# Fitting a minibinder to a YCII-related protein

The target was a YCII-related domain-containing protein from Pseudomonadota. Its binding site was mostly helical, with one stretch running from Asp17 to Thr28 and another from Asp68 to Glu81.

Target sequence: MNDYIILMLNDAPGGGDWDCYIAGLRQTGHFDGGSSIGDGVRLRKGDADQPAGLAVTGFLHVRAASIDDAKRYLAGNPDYEAGGSVEIRELPRG

Starting binder, 74 residues: GLTFENFDDFAATLEELAAKYVREEGVSEEEAQKLLDKALKLYKRAIEDFPDGADEAYNLLYFTFKGALEKLAQ

This is the structural model for those sequences.
Amino acid sequence: MNDYIILMLNDAPGGGDWDCYIAGLRQTGHFDGGSSIGDGVRLRKGDADQPAGLAVTGFLHVRAASIDDAKRYLAGNPDYEAGGSVEIRELPRG
Amino acid sequence: GLTFENFDDFAATLEELAAKYVREEGVSEEEAQKLLDKALKLYKRAIEDFPDGADEAYNLLYFTFKGALEKLAQ
């Protein structure tokens, strides 16, 4: 089992039923948590602080045998099913 | 995890669960049918989107549907 982060990007219409979808993810036994992602700050040593970009609106941490298996957790995802963009990336263990 | 041979198997499983909630938990037939129709559409889309490994998608859609029925039963 590998760890994957699912990132919802800032191009979905919103208003979906996240409660039921998250409850379904928990029932799979391969969901390790998630959160909405809000505003933030971008820092670089020697530079003035800048606002973080608005590229992402939330994340989900899932476990799967492969990235192809991880894609299946998009079924019923409120952003994905509404036509929003979603990224899946592996979280390497080392 | 749950496995389903085809669309008809998935549909029959969800229909049985919905009928149980209508009969035993007082869920409205109309609301249960709306949830069922949504889940079946998502299943067909999952086959199109994930043709070579739909079992995890089917489990997720099943549990999402079950959770929605439970919410209506309150």

All structures and binding effects here came from computation, with nothing measured in a lab. Each trial made a few swaps in the working design, the best binder so far, and was compared with it. Swapped residues always belong to the binder, and the residues they touch belong to the target.

## Trial 1: Positions 42 and 60

Isoleucine went in place of Leu42, which lay against Glu81, and arginine in place of Leu60, which nestled among Tyr21, Gly24, Leu25, Thr28 and Tyr73. With these swaps, predicted binding ended up far worse. No reliable pose emerged, perhaps because a largely nonpolar pocket could not accommodate arginine's charge.

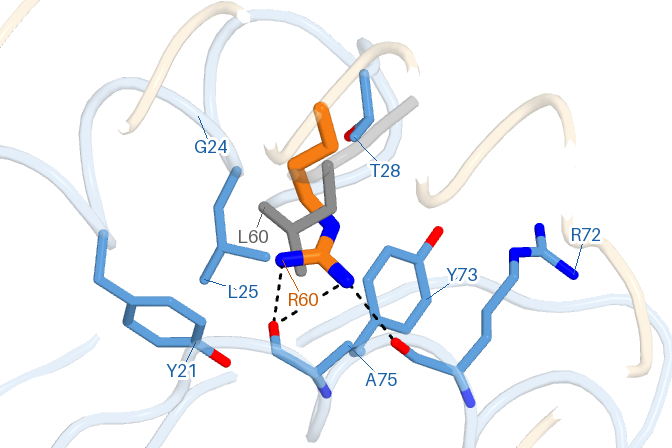
Arginine in place of Leu60 near target Leu25 and Tyr73, with the old side chain gray, the new one orange and target residues blue. In every panel, a dashed line is a polar contact in that particular model; the text counts only contacts that most of the models share.

## Trial 2: Positions 63 and 64

Tyrosine went in place of Phe63, which rested on Gly24 and Gln27, and isoleucine in place of Thr64, which touched Cys20. Carrying both, the modelled complex appeared far more stable, and this became the working design.

The old contacts held, while Tyr63 also reached Thr28 and Ile64 reached Tyr21. Both probably buried more of the target helix, though their shares of the gain could not be separated.

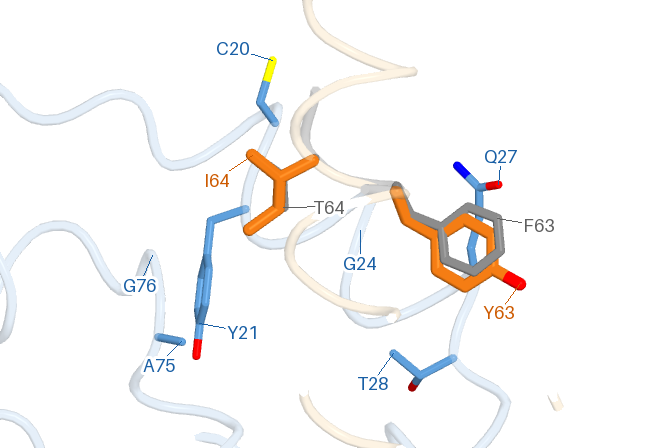
Tyrosine and isoleucine in place of Phe63 and Thr64, near target Cys20, Tyr21 and Thr28.

## Trial 3: Positions 45, 59 and 64

This trial put tyrosine in place of Arg45, glutamine in place of Asn59 and asparagine in place of Ile64. Arg45 had formed a salt bridge with Glu81, Asn59 had grazed Thr28, and Ile64 had covered Cys20 and Tyr21. The predicted complex weakened sharply. Its pose was uncertain, but losing a charge pair and a nonpolar contact together was a plausible cause.

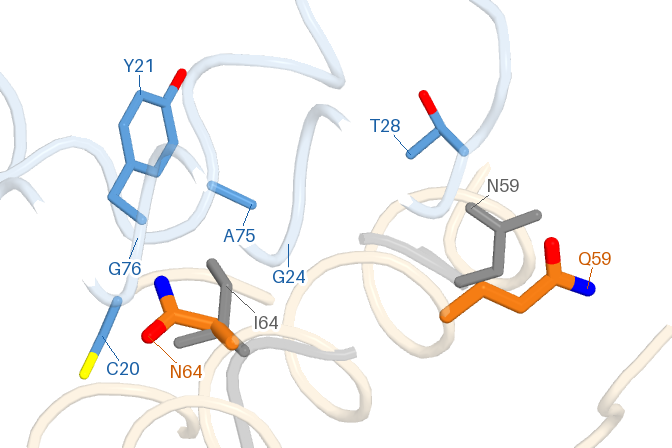
Asparagine and glutamine in place of Ile64 and Asn59, near target Cys20, Tyr21 and Thr28.

## Trial 4: Positions 25 and 60

Lysine went in place of Glu25, which had no lasting target contact, and asparagine in place of Leu60, then seated against Gly24, Leu25, Thr28 and Tyr73. Predicted binding ended up much worse.

Asn60 kept Tyr73 and hydrogen-bonded to the backbone of Ala75, while the binder's Asn59 settled on Thr28. These apparently could not replace leucine's nonpolar packing.

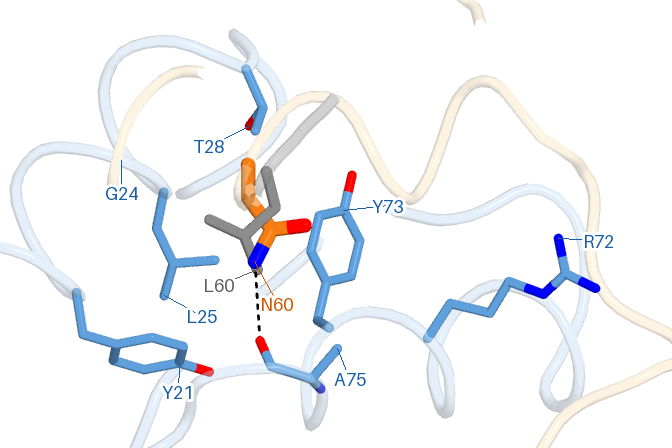
Asparagine in place of Leu60, near target Tyr73 and Ala75.

## Trial 5: Positions 11 and 60

Lysine in place of Ala11, away from the interface, accompanied asparagine in place of the pocket-filling Leu60. The modelled complex appeared far less stable.

Asn60 made only the backbone bond to Ala75. The binder's Leu42 picked up Gly76, but Arg45 lost its salt bridge and Tyr63 lost Thr28, suggesting disruption beyond the pocket.

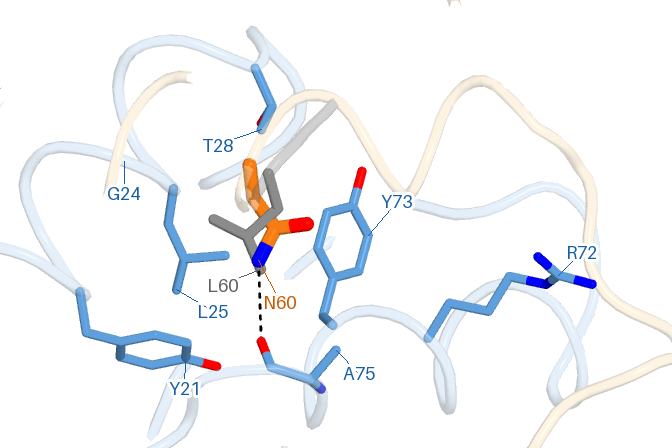
Asparagine in place of Leu60, near target Leu25 and Ala75.

## Trial 6: Positions 29, 54 and 63

The swaps were proline in place of Glu29, tyrosine in place of Ala54 and asparagine in place of Tyr63. Glu29 had no steady partner, Ala54 made backbone hydrogen bonds with Asp69 and Arg72, and Tyr63 spanned Gly24, Gln27 and Thr28. The predicted complex weakened.

Tyr54 merely brushed Arg72, and both Asn63 and Leu60 missed Thr28. Those losses probably outweighed a new contact between Ile64 and Gly76.

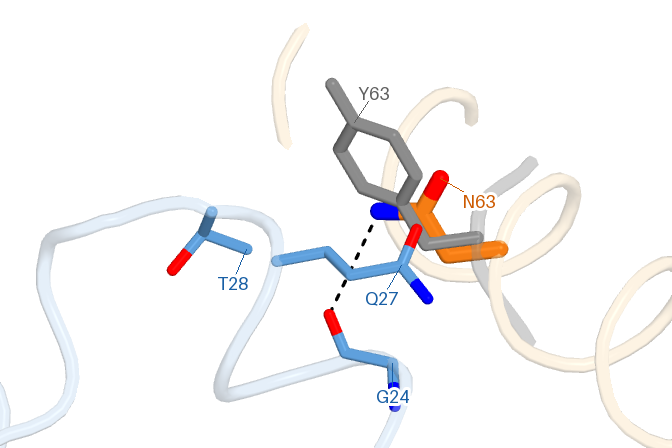
Asparagine in place of Tyr63, near target Gly24, Gln27 and Thr28.

## Trial 7: Positions 42, 49 and 60

Alanine went in place of Leu42, beside Glu81; asparagine in place of Asp49, which hydrogen-bonded to Tyr80; and isoleucine in place of Leu60 in the pocket. The binder was predicted to bind far worse, and had no dependable pose. Isoleucine branches closer to the backbone than leucine and may have fitted poorly, though the other swaps could also have been responsible.

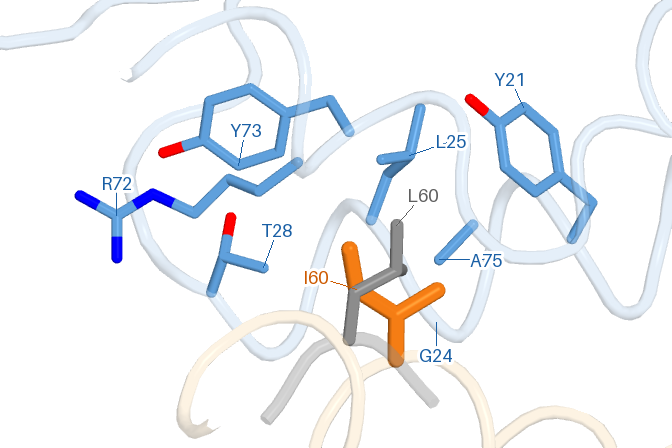
Isoleucine in place of Leu60, near target Leu25 and Tyr73.

## Trial 8: Positions 50, 57 and 71

This trial put tryptophan in place of Phe50, lysine in place of Ala57 and histidine in place of the binder's Lys71. Phe50 had lain against the target's Lys71, Arg72, Leu74 and Tyr80, Ala57 against Arg72, and the binder's lysine had paired with Asp17.

The modelled complex appeared much less stable, with no trustworthy pose. Crowding, added positive charge beside Arg72 and removal of the salt bridge were all possible causes.

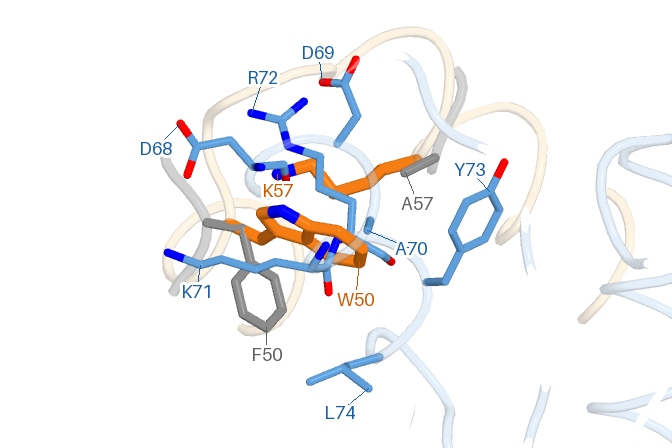
Tryptophan and lysine in place of Phe50 and Ala57, laid onto the earlier design's pose near target Lys71, Arg72 and Leu74.

## Trial 9: Positions 42, 63 and 68

Glutamine went in place of Leu42, next to Glu81; histidine in place of Tyr63, over Gly24, Gln27 and Thr28; and threonine in place of Ala68, which skimmed Cys20. The computed complex weakened.

Gln42 and Thr68 kept their predecessors' contacts, but His63 fell short of Thr28 and the binder's Arg45 lost its salt bridge. New packing of Glu56 on Tyr73 and Ile64 on Gly76 seemingly did not compensate.

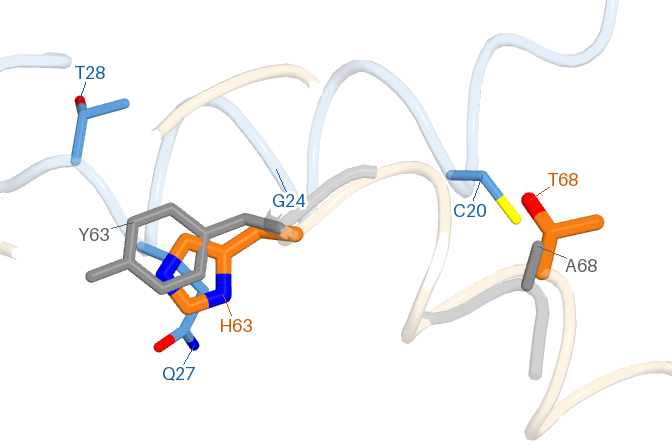
Histidine and threonine in place of Tyr63 and Ala68, near target Cys20, Gln27 and Thr28.

## Trial 10: Positions 42, 59 and 63

Next came tyrosine in place of Leu42, arginine in place of Asn59 and tryptophan in place of Tyr63. The old residues had respectively touched Glu81, grazed Thr28 and spanned Gly24, Gln27 and Thr28. Predicted binding ended up about as good as before, and the working design stayed.

Trp63 held only Gln27, Arg59 found no partner and Leu60 lost Thr28. Tyr42 added Gly76, which may have offset those losses.

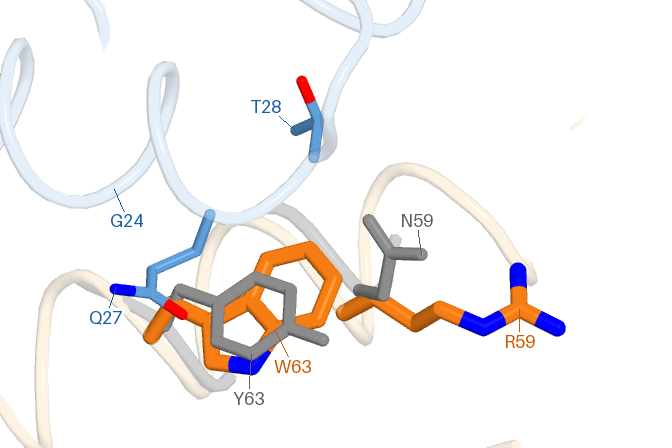
Tryptophan and arginine in place of Tyr63 and Asn59, near target Gln27 and Thr28.

## Trial 11: Positions 36 and 60

Isoleucine went in place of Leu36, outside the interface, and asparagine in place of Leu60, in the pocket. The modelled complex appeared far less stable. Asn60 again traded leucine's packing for a bond to the Ala75 backbone, and the poorly filled pocket was the likely cost.

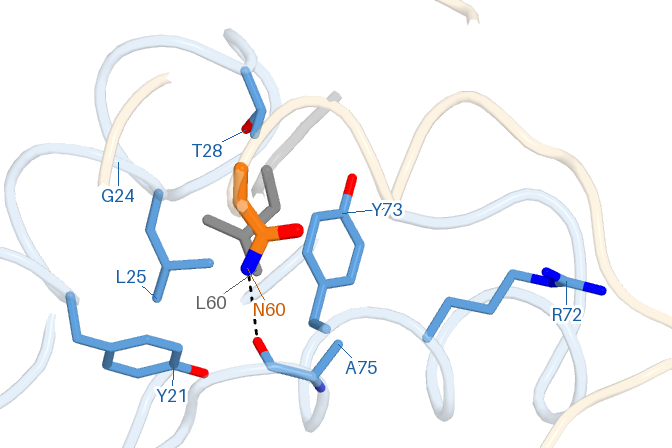
Asparagine in place of Leu60, near target Tyr73 and Ala75.

## Trial 12: Positions 53 and 66

Valine went in place of Gly53, a loop residue with a backbone hydrogen bond to Arg72, and glutamate in place of Lys66, which had no regular target contact. The predicted complex strengthened, making this the working design.

Val53 lightly touched the target's Asp68, Asp69, Lys71 and Arg72. The binder's Leu42 gained Gly76, while Phe50 stopped packing against Arg72. These small shifts did not clearly explain the gain.

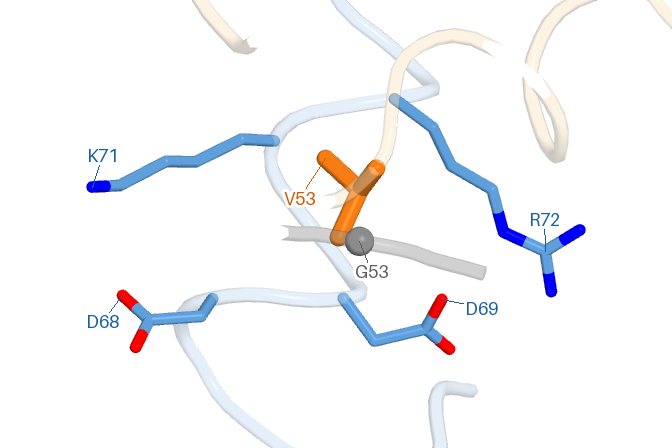
Valine in place of Gly53, near target Asp68, Asp69, Lys71 and Arg72.

## Trial 13: Positions 20 and 60

Glutamate in place of Lys20, clear of the target, joined asparagine in place of the pocket residue Leu60. Predicted binding ended up far worse.

Asn60 only grazed Thr28 and Ala75. Ile64 gained Gly76, but Leu42 lost it and Tyr63 lost Thr28. With a similar drop alongside each different companion swap, asparagine was the likely culprit.

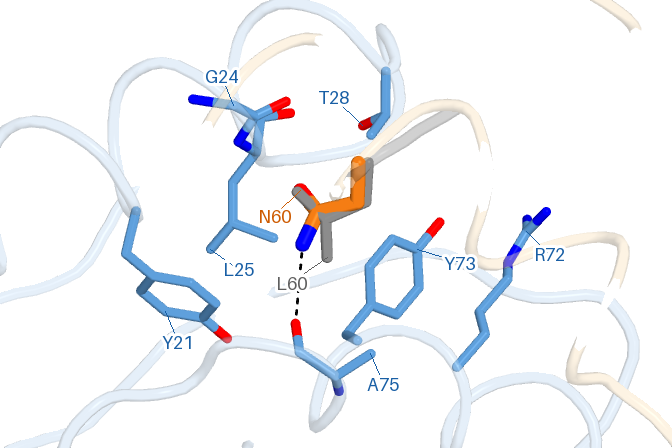
Asparagine in place of Leu60, near target Thr28 and Ala75.

## Trial 14: Positions 60, 63 and 64

This trial put arginine in place of Leu60, isoleucine in place of Tyr63 and tyrosine in place of Ile64. Together, the old residues had covered the target helix from Cys20 to Thr28. The modelled complex appeared much less stable and had no convincing pose. Introducing a charge while reshaping its neighbors probably spoiled the central fit.

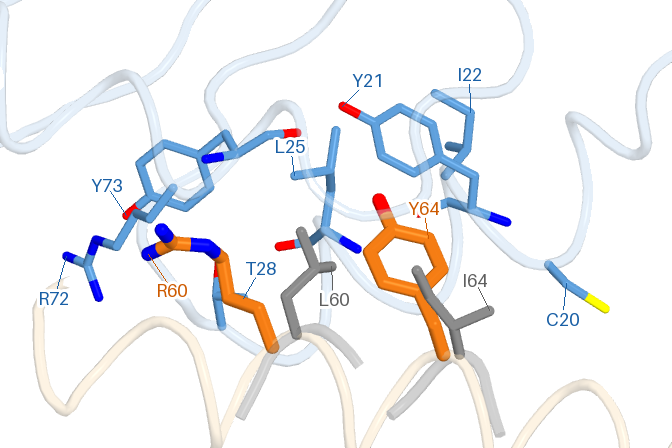
Arginine and tyrosine in place of Leu60 and Ile64, laid onto the earlier design's pose near target Tyr21, Leu25 and Tyr73.

## Trial 15: Positions 56 and 60

Aspartate went in place of Glu56, which leaned on Arg72 and made a backbone hydrogen bond with it, and phenylalanine in place of Leu60 in the pocket. The predicted complex weakened greatly.

Phe60 kept leucine's contacts and added Tyr21, while Asp56 lost the hydrogen bond and sat near the negative Asp69. Charge repulsion, an oversized ring or both may have been responsible.

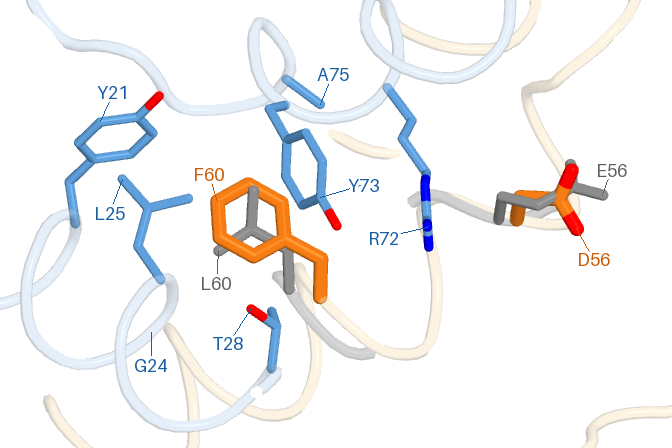
Phenylalanine and aspartate in place of Leu60 and Glu56, near target Tyr21, Arg72 and Tyr73.

## Trial 16: Positions 63 and 64

Leucine went in place of Tyr63, over Gly24, Gln27 and Thr28, and glutamine in place of Ile64, over Cys20 and Tyr21. Predicted binding ended up worse.

Leu63 kept only Gln27, and Gln64 gave up Cys20 while bonding to the Ala75 backbone. Leu60 exchanged Thr28 for Ala75. Thinner coverage of the helix likely outweighed a new salt bridge from the binder's Lys71 to Asp19.

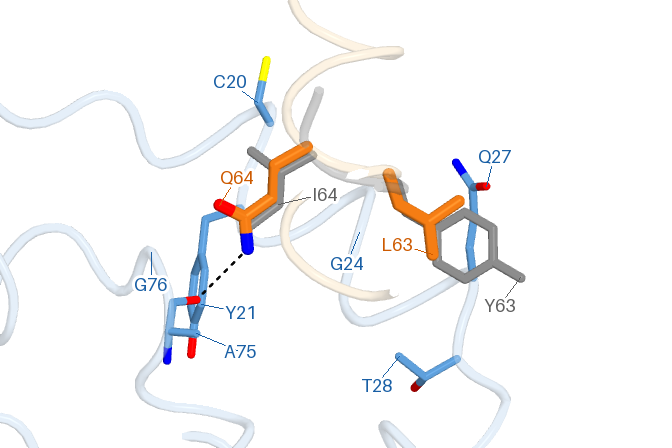
Leucine and glutamine in place of Tyr63 and Ile64, near target Cys20, Gln27 and Ala75.

## Trial 17: Positions 53, 56 and 63

The swaps were arginine in place of Val53 and glutamine in place of Glu56, both neighbors of Arg72, plus asparagine in place of Tyr63, which reached Thr28. The modelled complex appeared far less stable, and its pose was unresolved. Making the binder more positive beside the target's Lys71 and Arg72 may have compounded the loss of the tyrosine ring.

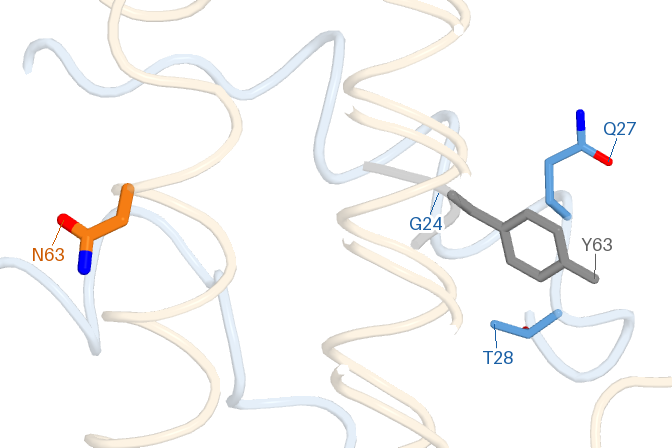
Asparagine in place of Tyr63, near target Gly24, Gln27 and Thr28.

## Trial 18: Positions 47, 67 and 68

Lysine went in place of Ile47, which had no steady target contact, alanine in place of Gly67 and serine in place of Ala68. The latter positions had both skimmed Cys20. The predicted complex strengthened, and all three swaps entered the working design.

Ala67 and the binder's Lys71 now sat against Cys20, while Ser68 still only brushed it. Alanine's methyl group plausibly filled a gap and steadied the helix, though it was never tested alone.

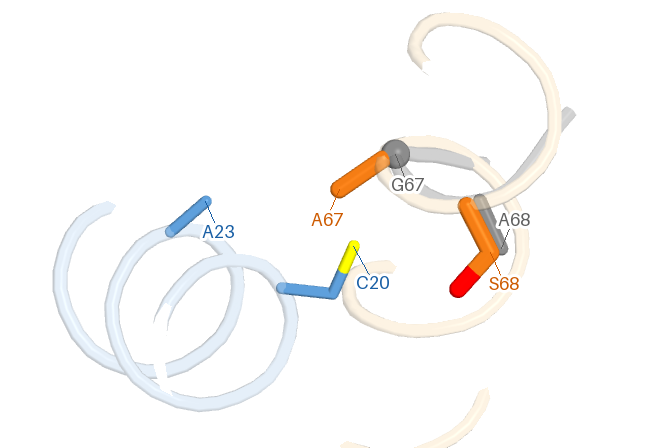
Alanine and serine in place of Gly67 and Ala68, near target Cys20 and Ala23.

## Trial 19: Positions 63 and 71

Threonine went in place of Tyr63, over Gly24, Gln27 and Thr28, and asparagine in place of the binder's Lys71, which paired with Asp17 and touched Cys20. Predicted binding ended up worse.

Thr63 gained a hydrogen bond to the Gly24 backbone, but neither it nor Leu60 reached Thr28. Asn71 kept Cys20 without the salt bridge. Both losses probably contributed.

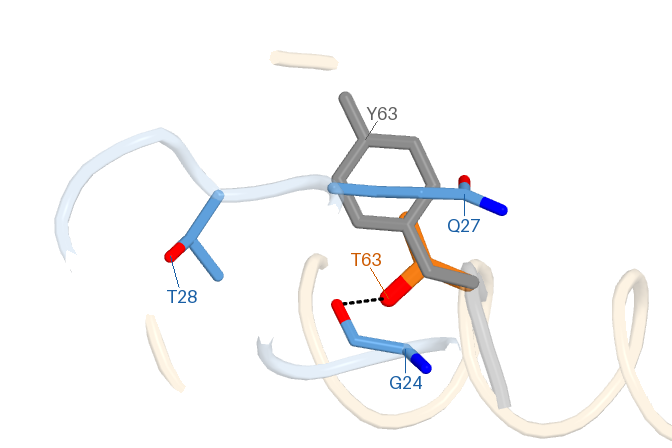
Threonine in place of Tyr63, near target Gly24, Gln27 and Thr28.

## What this target wants

The best design came from trial 18 and carried Lys47, Val53, Tyr63, Ile64, Glu66, Ala67 and Ser68. It was predicted to bind far better than the start, with a confidently modelled interface.

Final binder: GLTFENFDDFAATLEELAAKYVREEGVSEEEAQKLLDKALKLYKRAKEDFPDVADEAYNLLYYIFEASLEKLAQ

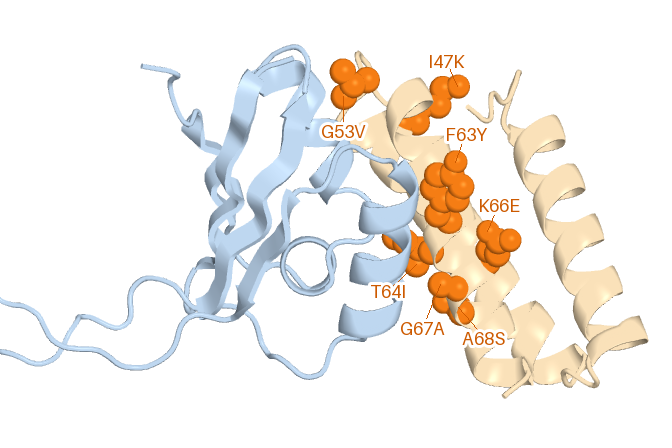
The whole final complex, with the target pale blue, the binder pale orange and side chains that differ from the start as orange spheres.

The predictions favored a largely nonpolar binder helix centered on Leu60, fitted against the target's Gly24, Leu25, Thr28 and Tyr73. Every variant that replaced this leucine fared far worse, although each carried other swaps. Around it, they favored tyrosine at 63 reaching Thr28, isoleucine at 64 over Cys20 and Tyr21, and a small alanine at 67 against Cys20. Further packing came from the binder's Phe50 against Leu74 and Tyr80, Leu61 against Ala75, and Val53, Glu56 and Ala57 around Arg72.

At the edges, the favored design kept polar partners: binder Arg45 with target Glu81, Asp49 with Tyr80, and binder Lys71 with Asp17. The predictions argued against polar or charged residues at 60, polar ones at 64 and smaller ones at 63, and more tentatively against added positive charge near Arg72. New hydrogen bonds to the target's backbone never made up for lost packing.